# A nanobody against a glutaredoxin domain-containing protein

The binder, a nanobody, covers a surface of a glutaredoxin domain-containing protein made of a short helix and the loops around it, where hydrophobic side chains mix with polar and charged ones.

Target: MKKLVKFEQPGCTPCAMVSNYLKEELNVPHESVDVTVHPEFAAHYELASVPTVLLLEVAKQEDVIGEELGRSIKFNPEELDELVEKLRS

Starting binder: EVQLVESGGGLVQPGGSLRLSCAASGFTYDRYYESWVRQAPGKGLEWIGVIDDSNNTPYNPSLKSLVTISRDNSKNTLYLQMNSLRAEDTATYYCARIDIYDEDDGFHFTVIWGQGTTVTVSS

Predicted structure:
Amino acid sequence: MKKLVKFEQPGCTPCAMVSNYLKEELNVPHESVDVTVHPEFAAHYELASVPTVLLLEVAKQEDVIGEELGRSIKFNPEELDELVEKLRS
Amino acid sequence: EVQLVESGGGLVQPGGSLRLSCAASGFTYDRYYESWVRQAPGKGLEWIGVIDDSNNTPYNPSLKSLVTISRDNSKNTLYLQMNSLRAEDTATYYCARIDIYDEDDGFHFTVIWGQGTTVTVSS
């Protein structure tokens, strides 16, 4: 199954802008994961910044480890639109 | 560059206690988070807990009764106290550090890992 996961940290205004865009403009759910708590996910996906949104193929809905289908870095509406189009295809 | 070195692992009896240390060397500027993570043989990484800028220490709920994270900034050392150890606590234990710096349109970070220290709980 496909899902969106947004990696974030406390006090990240651009992270909130991404969540607002996904919710208000694209009307899709997403999970949020704090990279300062979960360095293992940052290492697994080779993350270097937040916000980063991954489109994942996972075995179970609660999984955070899965196949990366796409990525959007920073607040980037064009990339977010593309991820959601892939989610819905 | 920052380097992390864990120590204090070894063989311990069930029900025993152990304190792990993570000594940081090198120099970073000021905003960082430190955490403990473990990996049991044949298993994935399991987070234990983190200590933030304000010394708040959120823990993995399944482990919170067994562990305490503390830090001695004068020694640049992170600690993990483990009590009432069980065979399933056998794992390699890693410390990790996330150094954060601001950018115009987000936050960049670097994750630094130690080499790990092995704890074996067996009679």

All structures and outcomes here are computed predictions, untested by experiment. Numbering runs sequentially along each chain, not by an antibody scheme. Each design edits the incumbent, the best binder so far, and is compared with it.

## CDR contacts with the target's loops and helix

What follows from R31Y/D105L/F107L, in CDR1 and CDR3?

The combination is predicted to be damaging. Binder R31 grazes target Q9, binder D105 forms a salt bridge with target K74, and binder F107 lies against target Q9, G11, C12 and V50. Losing the charge or the ring may matter, but the edited binder cannot be placed reliably.

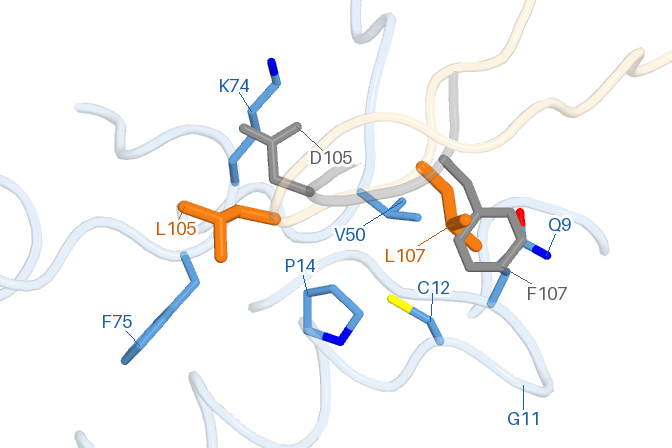
F107L/D105L near target C12, V50 and K74, with old side chains gray, new ones orange and target residues blue. Each close-up shows one of several predicted models, with close polar atoms joined by dashes; the text follows the consensus of the predictions, so the two can differ.

How does S35L/V111L, enlarging a residue each in CDR1 and CDR3, fare?

It is predicted to be damaging. Both original residues skim target P39, and binder V111 also skims target A42. No dependable complex emerges to show what the leucines do.

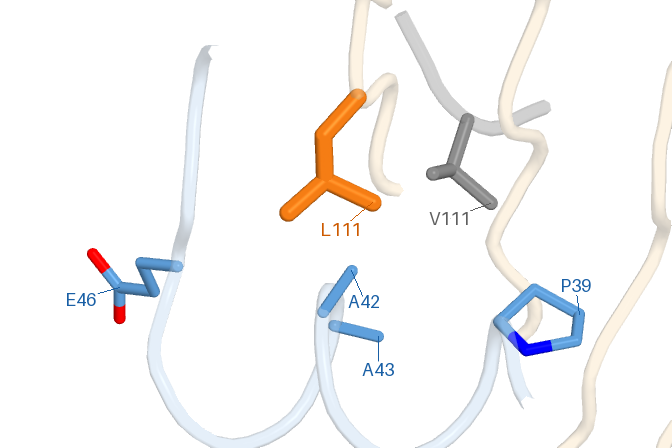
V111L beside target P39, A42 and A43.

What about V50I/F109L, in CDR2 and CDR3?

This pair is also predicted to be damaging. Binder V50 rests on target V37, while binder F109 spans target V35, A42 and L47 to S49. The new binding arrangement is uncertain, and neither edit can be singled out.

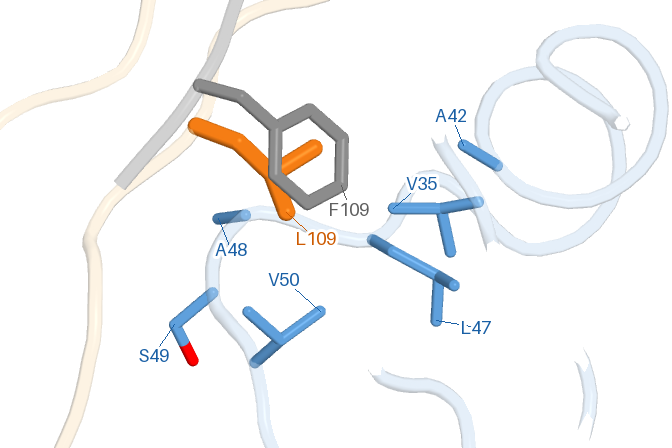
F109L among target V35, A42 and L47.

What does A96S/G106F do in CDR3?

It is predicted to be tolerated, without displacing the incumbent. Binder S96 keeps alanine's contact with target P39. Where glycine hardly engages, binder F106 reaches target S49 and K74, but binder H108 and D105 lose those respective partners. Gains and losses may cancel.

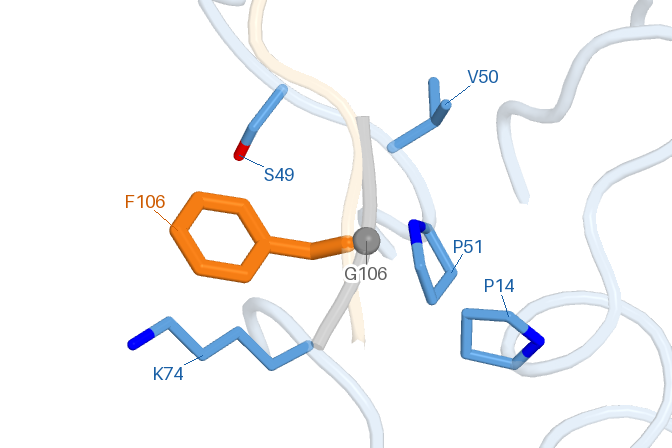
G106F near target S49 and K74.

What happens with the CDR1 edit S35L alone?

By itself it is predicted to be damaging. Serine only brushes target P39, so leucine may be too bulky for the space, though there is no trustworthy placement to confirm this.

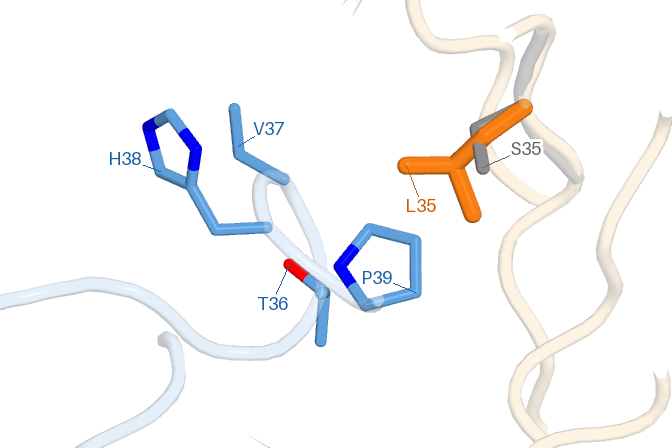
S35L laid onto the incumbent's pose, beside target V37 and P39.

## Around target T36 and A48

What comes of Y33K/H108K, putting lysines in CDR1 and CDR3?

The pair is predicted to be strongly advantageous, and this design becomes the incumbent. Binder Y33 simply leans on target T36; lysine keeps that contact, adds a hydrogen bond and forms a salt bridge with target D34. Binder K108 touches target S49 less than histidine does, and binder D105 loses its salt bridge. The new polar contacts suggest Y33K contributes more, although neither edit is tested alone.

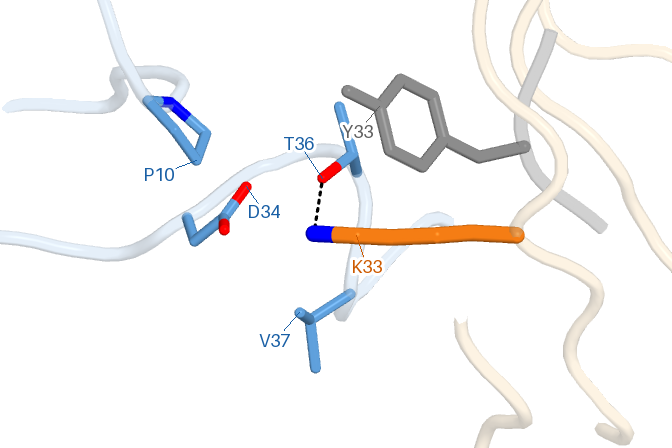
Y33K beside target D34, T36 and V37.

How does K33M/I100D/F109Y, in the same two loops, compare?

It is predicted to be severely damaging, and yields no reliable complex. Methionine cannot make lysine's polar bonds to target D34 and T36. Aspartate puts charge where isoleucine meets target Q9 and T36, and tyrosine brings a hydroxyl to the largely hydrophobic patch around target L47. Any of these could contribute.

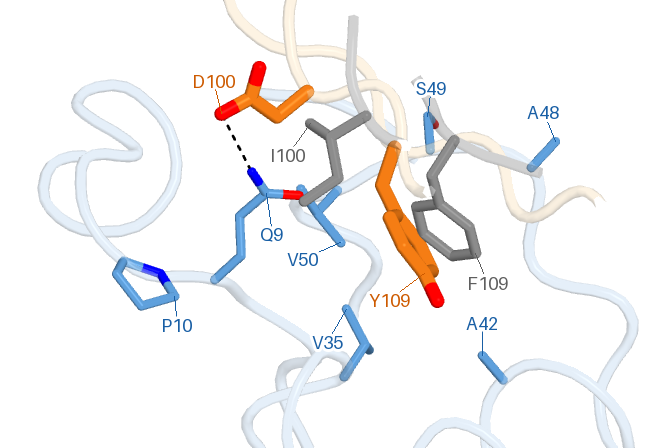
F109Y/I100D near target Q9, V35 and A42.

What is the effect of I98L/F107Y/F109L, all in CDR3?

The set is predicted to be damaging. Binder L98 and Y107 keep their predecessors' partners, while binder L109 loses target V35 and A42, and framework W113 leaves target P39. Thinner packing may be responsible, but other contacts appear, so the explanation is incomplete.

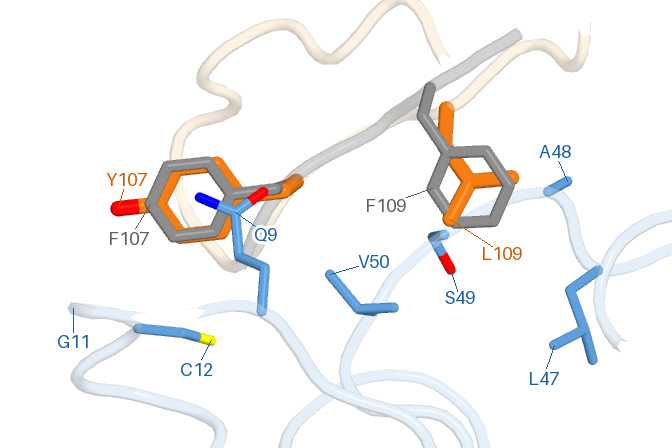
F109L/F107Y along target C12, L47 and V50.

Where does the CDR3 pair F109S/V111L lead?

It is predicted to be highly damaging. Binder S109 retains the backbone hydrogen bond with target A48 but none of phenylalanine's packing. Binder L111 gains target A43, apparently too little to offset an uncovered hydrophobic patch.

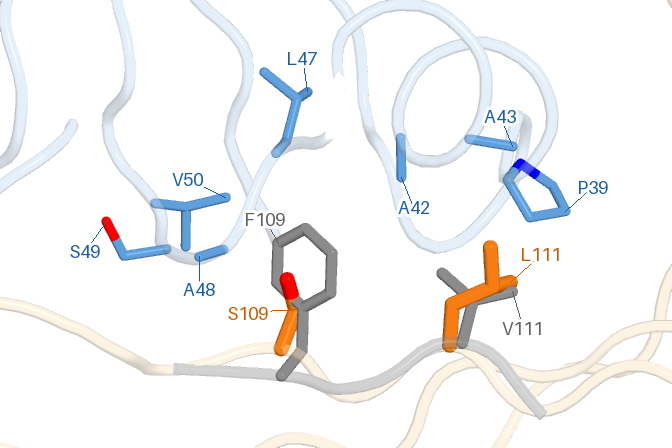
F109S/V111L near target A43, L47 and A48.

And I100V/D105S/F109L, which shrinks three CDR3 side chains?

These edits are predicted to be tolerated, and the incumbent stays. Binder V100 keeps target Q9 but loses T36. Binder S105 still touches target K74, which gains a salt bridge to binder E103. Binder L109 holds all of phenylalanine's partners except target A42, suggesting that this patch does not require a ring.

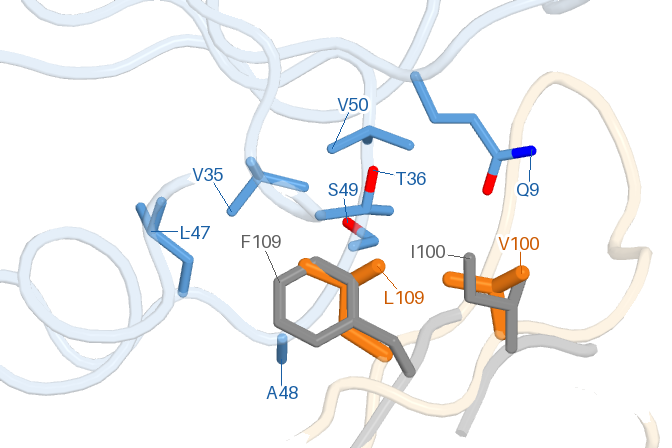
F109L/I100V beside target Q9, V35 and L47.

## The target's helix and the rim near its K74

What does S35L do now that CDR1 carries K33?

Here it is predicted to be severely damaging. Leucine keeps serine's contact with target P39 and adds target V37. However, binder K33 loses its salt bridge, binder W47 its hydrogen bond to the target backbone, and binder V37 its contact with target E40. The extra bulk probably pushes neighboring contacts apart.

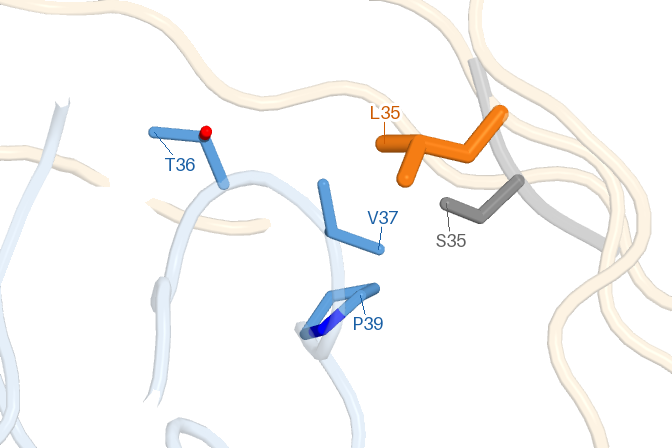
S35L against target T36, V37 and P39.

How does I100V/F109L/V111L in CDR3 turn out?

Predicted to be advantageous, it gives the new incumbent. Binder V100 keeps target Q9, binder L109 retains most of phenylalanine's contacts, and binder L111 settles on target A43, where valine only skims P39 and A42. Binder E103 gains a salt bridge to target K74, while binder K33 loses its own.

The tolerated I100V/D105S/F109L design differs only at binder positions 105 and 111, so leucine's longer reach to the helix plausibly helps, though keeping D105 could also matter.

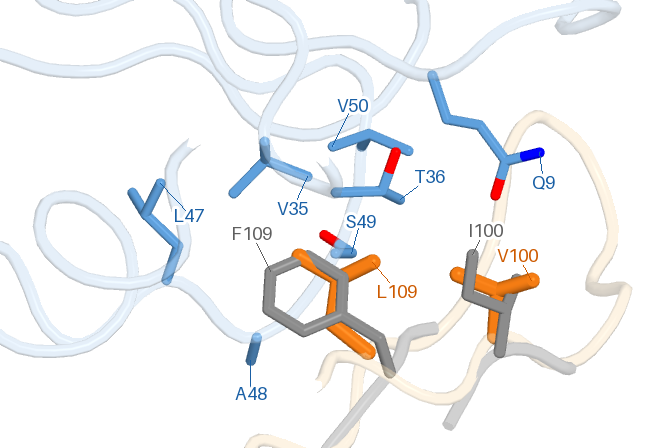
F109L/I100V near target Q9, V35 and V50.

What results from I98S/D105E/L111Y, again in CDR3?

The trio is predicted to be highly damaging. Binder I98 lies on target T36 and P39, whereas serine scarcely reaches T36. Binder E105 engages target K74 more closely, and binder Y111 trades target A43 for A42. Lost hydrophobic packing at position 98 is one likely cause.

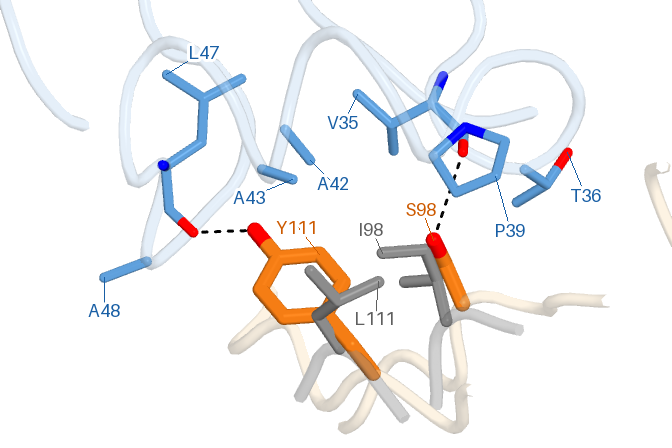
L111Y/I98S beside target T36, P39 and A42.

What about S35M/D104Y/D105M, across CDR1 and CDR3?

This too is predicted to be highly damaging. Binder Y104 stays as peripheral as aspartate, and binder M105 gains target M17 and F75. But binder M35 lacks serine's hydrogen bond to the backbone of target V37, and binder W47 loses its bond there too. The resemblance to S35L suggests crowding.

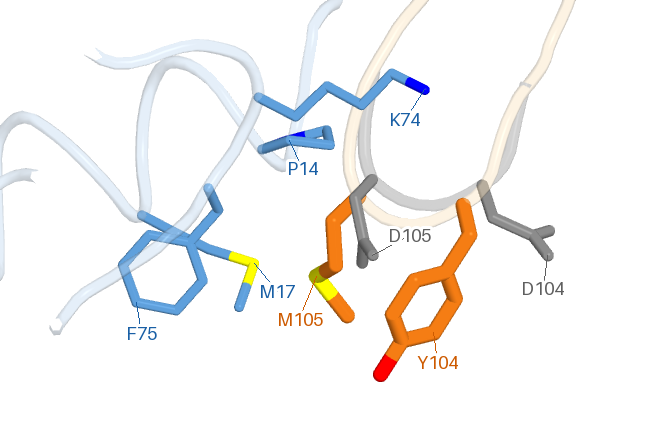
D105M/D104Y near target M17, K74 and F75.

How does K33Y/I98V/L111V, also in CDR1 and CDR3, perform?

It is predicted to be severely damaging. Binder Y33 keeps target T36 but loses V37, binder V98 keeps target P39 but loses T36, and binder V111 only grazes the helix. Binder S35 also loses its hydrogen bond. Several small losses seem to add up.

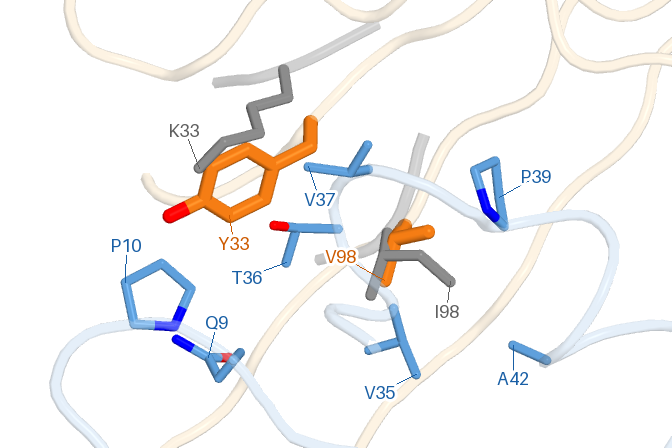
K33Y/I98V around target T36, V37 and P39.

What does reversing a CDR3 charge with D105R do?

The edit is predicted to be advantageous and is kept. Binder D105 only skirts the region around target K74 and F75, while R105 makes a backbone-to-backbone hydrogen bond with target F75. Methionine makes that bond too, so the benefit may come from how the loop sits rather than from positive charge.

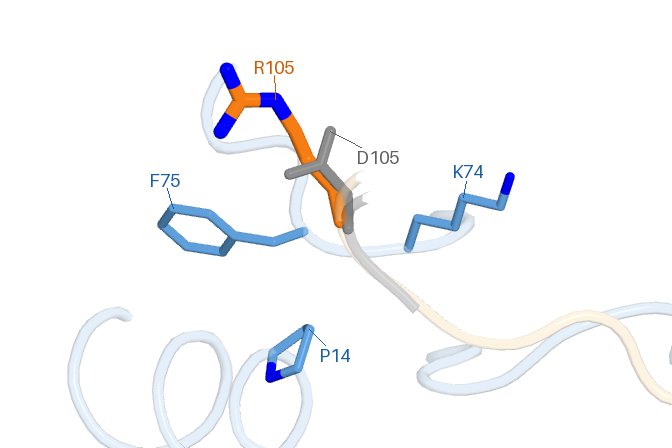
D105R beside target P14, K74 and F75.

## The whole interface

The best design carries Y33K/I100V/D105R/H108K/F109L/V111L. Together these edits are predicted to be strongly advantageous over the start, with a confidently modelled interface.

Final binder: EVQLVESGGGLVQPGGSLRLSCAASGFTYDRYKESWVRQAPGKGLEWIGVIDDSNNTPYNPSLKSLVTISRDNSKNTLYLQMNSLRAEDTATYYCARIDVYDEDRGFKLTLIWGQGTTVTVSS

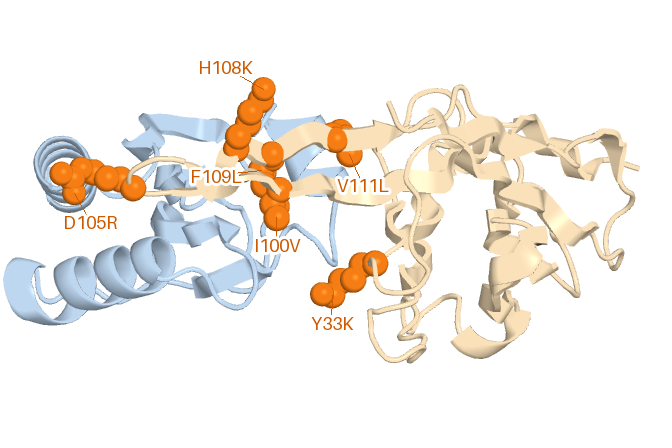
The final complex, with the target pale blue, the binder pale orange and side chains that differ from the start as orange spheres.

The predictions favor a CDR3 that pairs its backbone with the target's loops: binder positions 105, 107 and 109 bond to target F75, V50 and A48, respectively. Hydrophobic side chains support this, with phenylalanine at 107, leucine or phenylalanine at 109, isoleucine at 98 over target P39, and leucine at 111 against target A43.

In CDR1 they favor lysine at 33, near target D34 and T36, and a small serine at 35. Binder W47, on target V37, H38 and E40, and binder E103, paired with target K74, also carry the modelled interface, though neither is varied.

The clearest thing to avoid is bulk at binder position 35. Designs with serine at 98 or 109, or without the lysine at 33, also fare much worse in the predictions, although those changes always come with others.